Interviewer: The target is a plasmid stabilization protein from an unclassified Devosia.

Target sequence: MIVVQLTPAAVEDLADIARFIVVDSPSRAASFVQELVEACEGLADHPERFAMLDRYEHKALRRRPIGQYLIVYRILNSGVEVIRVLSAWQDLDDALDGL

Starting minibinder: DDERIRRGSLEAIAEALKASFLDAPEEAYRAVVKEKIREARERDPDFDVDEVFEKYEEQWEEFERELSDVFERILALMFRNRQ

All structures here are modelled, and every verdict on binding is a prediction from those models, with nothing measured.

What comes of the first step, Glu66Pro/Leu77Gln in the binder's second helix?

Designer: It is predicted to diminish binding sharply, and the binder cannot be placed reliably. Leu77 originally lies against target Leu6 and Glu41, sharing a backbone hydrogen bond with Leu6, while Glu66 only grazes Ala30. Proline may disrupt the helix and glutamine may weaken a hydrophobic contact, but their effects can't be separated.

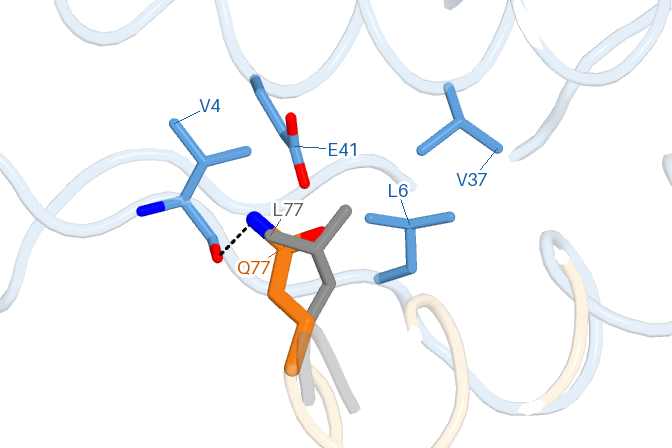
Leu77Gln near target Leu6 and Glu41, with the old side chain gray, the new one orange and target residues blue. The close-ups each come from a single predicted structure, whose polar contacts are dashed; the text goes by what most predictions agree on, which may be fewer bonds.

Interviewer: And Phe21Met/Tyr29Leu/Arg73Glu, across both helices?

Designer: Predicted binding diminishes greatly, with no dependable docking. These replacements remove Phe21's ring from target Leu14, Ala15 and Val33, and Tyr29's from Pro26. Arg73 forms salt bridges with target Glu38 and Glu41, so glutamate there could be repelled, though any of the three might contribute.

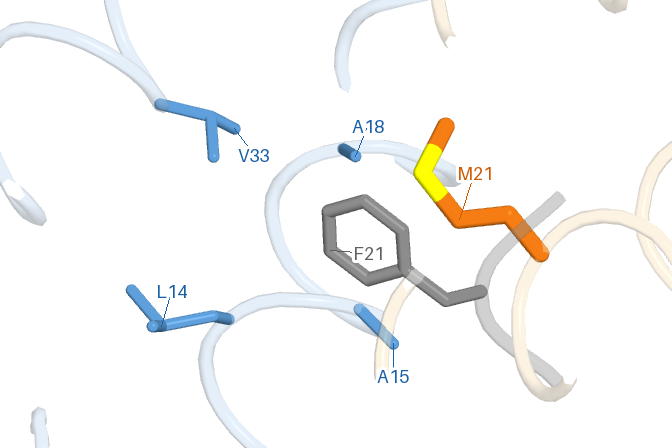
Phe21Met beside target Leu14, Ala15 and Val33.

Interviewer: What about Phe21Tyr alone, in the first helix?

Designer: That is predicted to diminish binding, and the binder's position becomes uncertain. Tyrosine adds only a hydroxyl, which suggests that the nonpolar patch of target Leu14, Ala15 and Val33 lacks room or a partner for it.

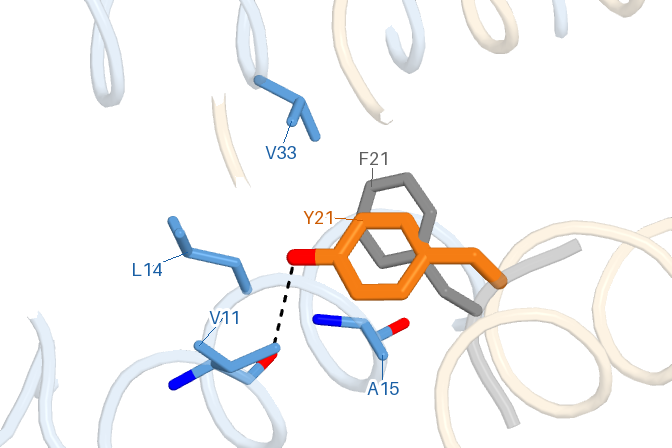
Phe21Tyr among target Val11, Leu14, Ala15 and Val33.

Interviewer: Further along that helix, how does Ala24Lys/Pro25Val fare?

Designer: The pair is predicted to boost binding greatly and becomes the working design. Both old residues touch only target Arg19. Lys24 keeps that contact, while Val25 also reaches Ala18 and Val22. Binder Phe21 shifts from Leu14 to Val11, and Phe71 meets Ala15. Broader hydrophobic contact and a helix freed of proline may help, though neither replacement is tested alone.

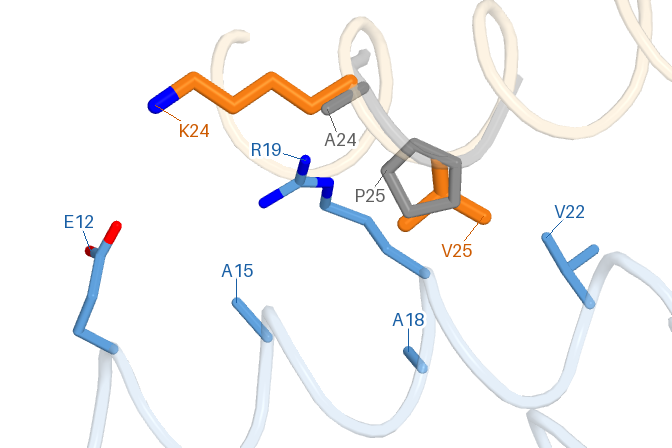
Ala24Lys/Pro25Val facing target Ala18, Arg19 and Val22.

Interviewer: What does Val70Thr do in the second helix?

Designer: It diminishes predicted binding. Threonine keeps valine's contacts with target Val33 and Gln34 and adds Val37, but binder Phe71 leaves Ala15. The two side chains are similar in shape, so a hydroxyl next to the target's valines is a plausible cost.

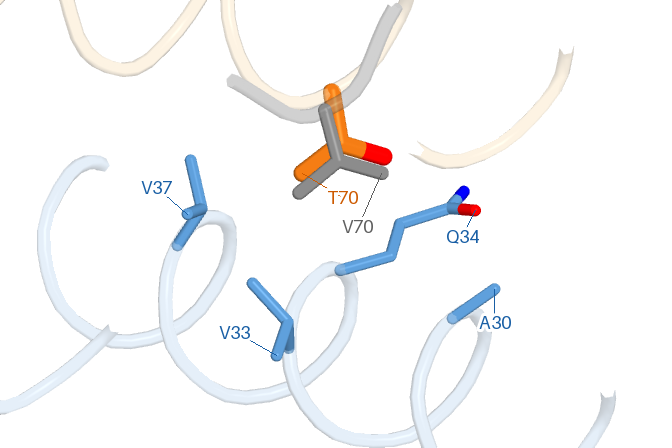
Val70Thr near target Val33, Gln34 and Val37.

Interviewer: And Leu77Tyr/Arg80Asn, at that helix's end and in the loop beyond?

Designer: Binding is predicted to diminish steeply, and no trustworthy complex emerges. Tyrosine may be too bulky for leucine's place by target Leu6 and Glu41, while asparagine may lose Arg80's contact with Val3. Both remain conjecture.

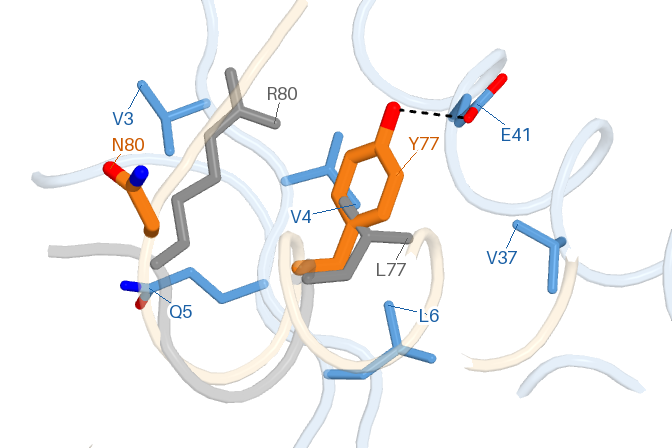
Leu77Tyr/Arg80Asn beside target Val3, Leu6 and Glu41.

Interviewer: How about Glu66Phe/Val70Leu/Arg80Lys?

Designer: Together they are predicted to diminish binding. Phe66 settles against target Ala30 and Gln34, Leu70 adds Val37, and Lys80 retains Val3. Elsewhere, binder Val25 loses Arg19 and Phe71 loses Ala15. The added bulk may shift the binder, so new local contacts need not improve the overall fit.

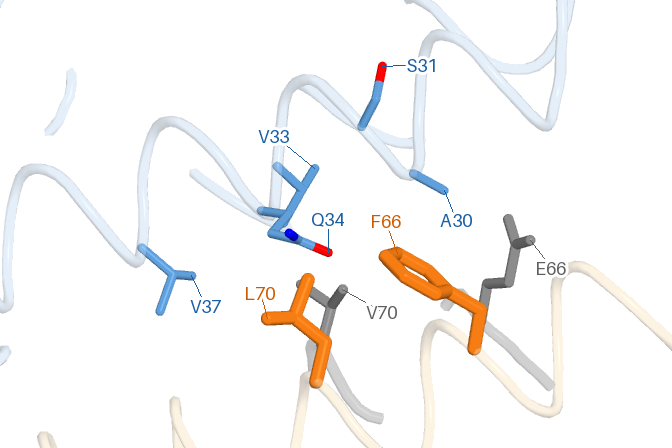
Glu66Phe/Val70Leu facing target Ala30, Val33, Gln34 and Val37.

Interviewer: What follows from Arg73Leu/Arg80Met?

Designer: Diminished binding is the prediction. Met80 still touches target Val3, but Leu73 only brushes Gln34 and Val37, and the salt bridges to Glu38 and Glu41 disappear. Losing that charge pairing seems the likelier cause.

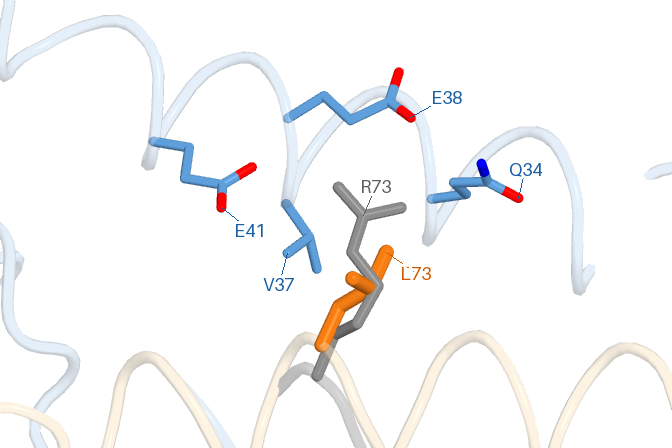
Arg73Leu near target Val37, Glu38 and Glu41.

Interviewer: And its neighbour, with Ile74Phe?

Designer: This single replacement is predicted to diminish binding severely, leaving the docking unresolved. Ile74 nestles among target Val11, Leu14 and Val37. Phenylalanine is also hydrophobic, so its larger, rigid ring is probably the difficulty.

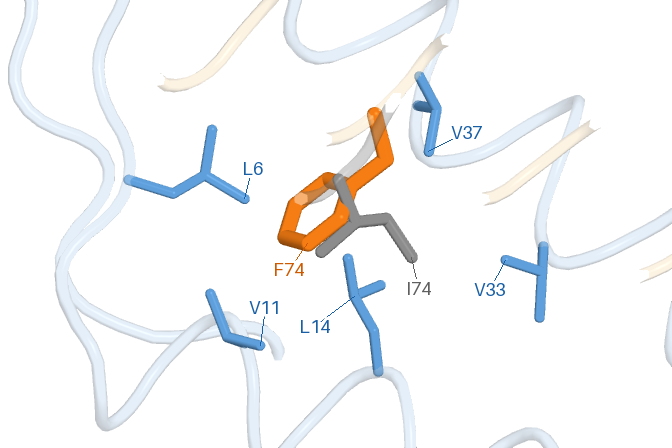
Ile74Phe among target Val11, Leu14 and Val37.

Interviewer: What does Leu67Met bring to the second helix?

Designer: It is predicted to boost binding and joins the working design. Leucine scarcely reaches target Ala18 and Ala30, whereas methionine rests against Ala30 and Val33. Its longer, flexible chain presumably fills that space better. Contacts also shift elsewhere, with binder Lys24 gaining a salt bridge to target Glu12.

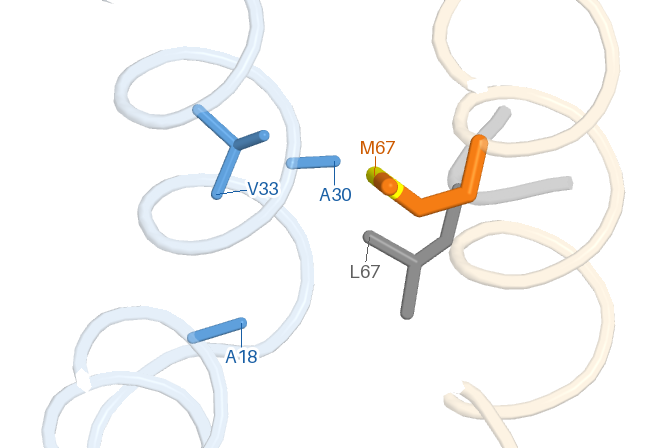
Leu67Met beside target Ala18, Ala30 and Val33.

Interviewer: Next comes Val32Ala/Phe63Val/Asn81His, in both helices and the loop.

Designer: The prediction is a boost in binding, so all three enter the working design. Ala32 still touches target Val23. Val63 keeps Pro26 but gives up Ala29 and Ala30, and position 81 has no lasting contact before or after. Binder Gln59 now reaches Pro26 and Met67 reaches Ala18, while Lys24's salt bridge goes. Smaller side chains may let the helices settle better, but no single replacement can take the credit.

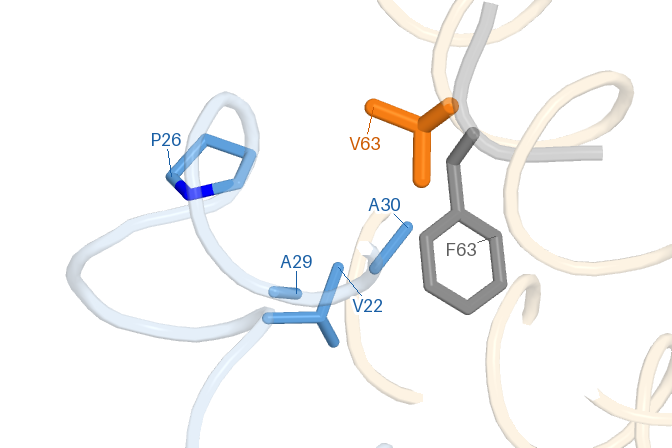
Phe63Val near target Pro26, Ala29 and Ala30.

Interviewer: What about Val52Ala/Arg80Ala?

Designer: Predicted binding is essentially unchanged, and the working design stands. Position 52, in the second helix, stays off the interface. Arg80 touches target Val3 and makes a backbone hydrogen bond to Gln5, while alanine merely skims that strand region. The long side chain appears dispensable.

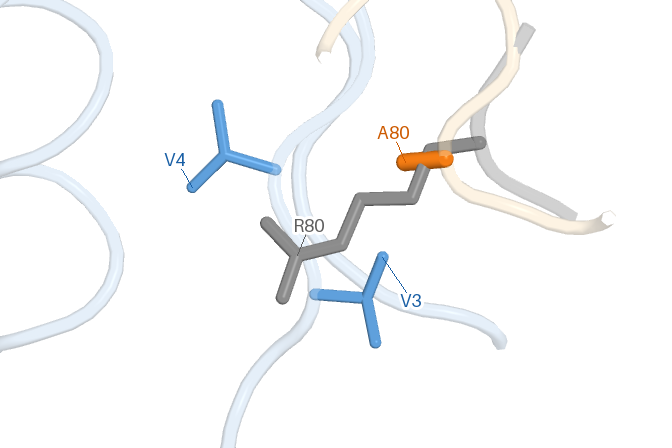
Arg80Ala beside target Val3 and Val4.

Interviewer: And Asp50Glu/Met78Tyr, toward opposite ends of the second helix?

Designer: They leave predicted binding about level and are not kept. Position 50 makes no sustained contact. Tyr78 retains target Pro8 and Val11 and adds Thr7, but the backbone hydrogen bonds from position 78 to Gln5 and from Leu77 to Leu6 are lost. Gains and losses may cancel.

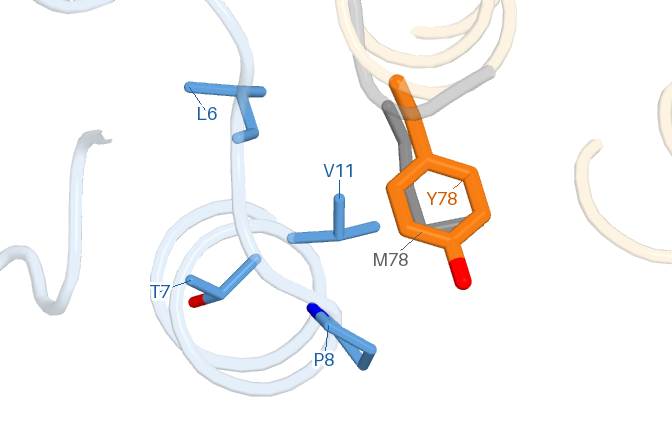
Met78Tyr near target Thr7, Pro8 and Val11.

Interviewer: How does Phe21Gln/Lys24Trp/Met67Asn turn out?

Designer: It is predicted to diminish binding heavily, with no credible bound arrangement. In the working design, Phe21 covers target Val11, Glu12 and Ala15, Lys24 touches Arg19, and Met67 lies on Ala18, Ala29 and Ala30. Polar amides likely suit those largely nonpolar patches poorly, and tryptophan's share is unknown.

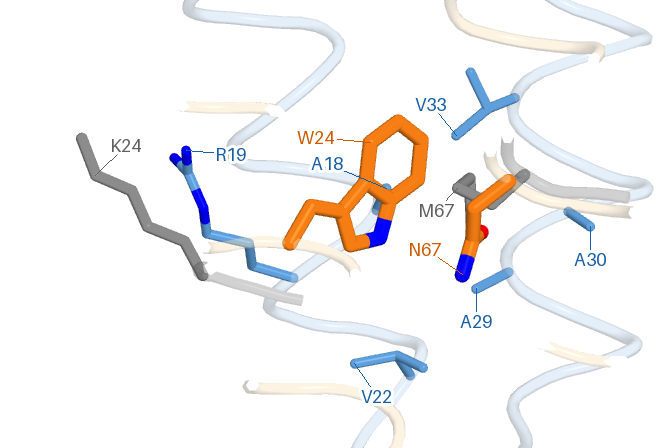
Lys24Trp/Met67Asn facing target Ala18, Arg19, Ala29 and Ala30.

Interviewer: What of Glu3Pro, near the binder's N-terminus?

Designer: No appreciable change in binding is predicted, and it isn't adopted. Neither residue engages the target, and proline is often tolerated in a helix's first turn.

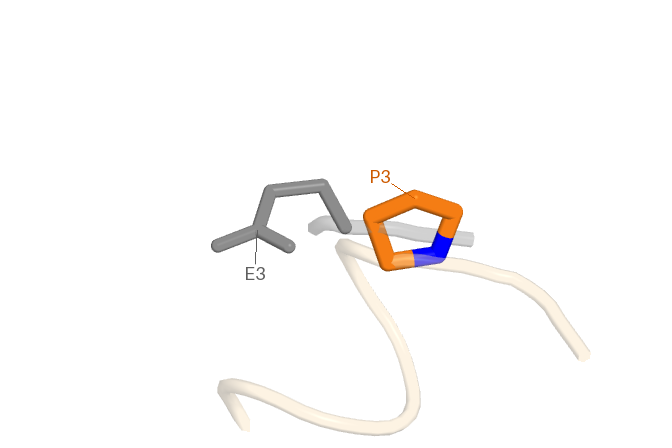
Glu3Pro, with no target residue close enough to draw.

Interviewer: And Arg38Lys/Val70Thr/Met78Tyr?

Designer: That combination is predicted to diminish binding greatly. Binder position 38 remains off the interface, Thr70 trades target Ala30 for Val37, and Tyr78 adds Thr7. Binder Phe21, Phe71 and Arg73 lose Val11, Ala15 and Val37 respectively. Threonine's earlier result makes it a suspect, but the contacts don't explain so large a drop.

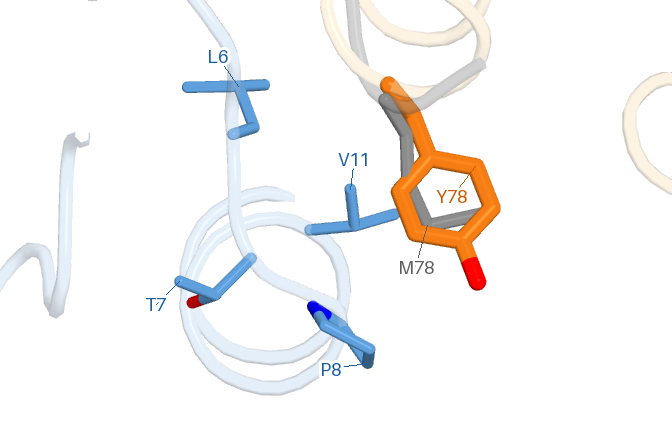
Met78Tyr alongside target Leu6, Thr7, Pro8 and Val11.

Interviewer: What happens with Val70Trp?

Designer: Binding is again predicted to diminish. Tryptophan keeps target Val33 and Gln34 and forms a hydrogen bond to Ala30's backbone, yet binder Met67, Phe71 and Arg73 lose Ala18, Ala15 and Val37 respectively. Taken with the other variants, this suggests the site prefers something both compact and nonpolar.

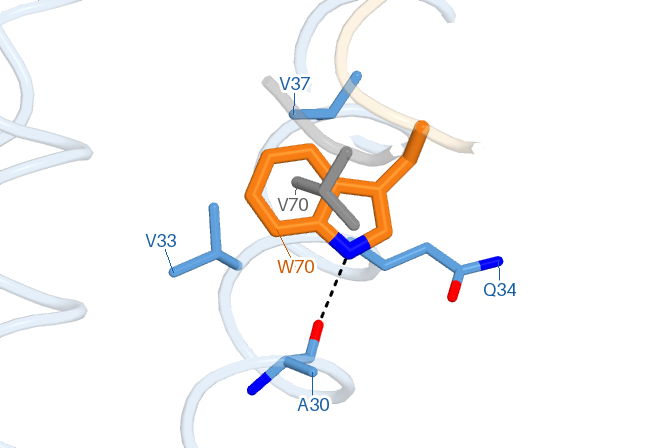
Val70Trp against target Ala30, Val33 and Gln34.

Interviewer: And Phe21Thr/Val70Asp?

Designer: Those are predicted to diminish binding by a wide margin. Thr21 retains only target Ala15, losing Val11 and Glu12. Asp70 loses Ala30 and places a charge against Val33 and Gln34. Reduced hydrophobic cover and a poorly accommodated charge could both matter.

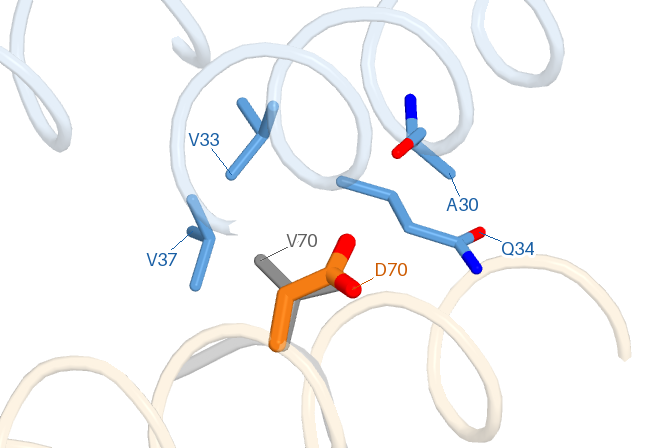
Val70Asp near target Ala30, Val33 and Gln34.

Interviewer: What does Ala14Lys do in the first helix?

Designer: Predicted binding holds about steady, so the working design stays. Neither side chain makes a persistent contact with the target, which probably explains the tolerance.

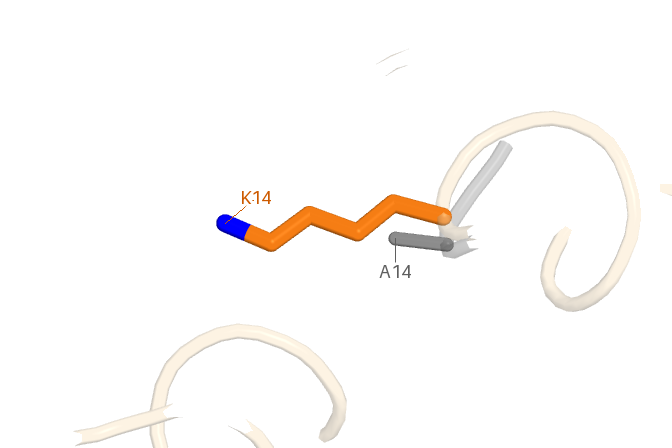
Ala14Lys, with no target residue within drawing range.

Interviewer: Which design comes out best overall?

Designer: The one carrying Ala24Lys/Pro25Val, Leu67Met and Val32Ala/Phe63Val/Asn81His. Its modelled interface is confident, and it is predicted to bind far better than the start.

Final sequence: DDERIRRGSLEAIAEALKASFLDKVEEAYRAAVKEKIREARERDPDFDVDEVFEKYEEQWEEVEREMSDVFERILALMFRHRQ

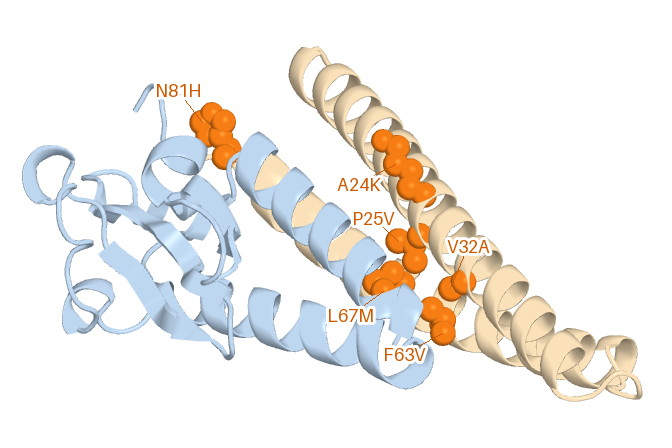
The whole final complex, with the target pale blue, the binder pale orange and side chains that differ from the start as orange spheres.

Interviewer: So what does this target want from a binder?

Designer: The predictions favor closely fitted hydrophobic side chains along its helices: Phe21 over target Val11 and Ala15, flexible Met67 by Ala18 and Ala30, compact Val70 against Val33, and Ile74 among Val11, Leu14 and Val37. They favor Lys24 and Val25 together near target Arg19 and Val22, and, as part of a combined change, smaller residues at binder positions 32 and 63.

Toward the binder's C-terminus, they support keeping positively charged Arg73 opposite target Glu38 and Glu41, and Leu77 beside Leu6, though both are only ever replaced in company. Binder positions 3, 14 and 80 appear tolerant. The things to avoid are polar groups at 21 and 70 and bulky rings at 70 and 74, even where a replacement offers an extra contact.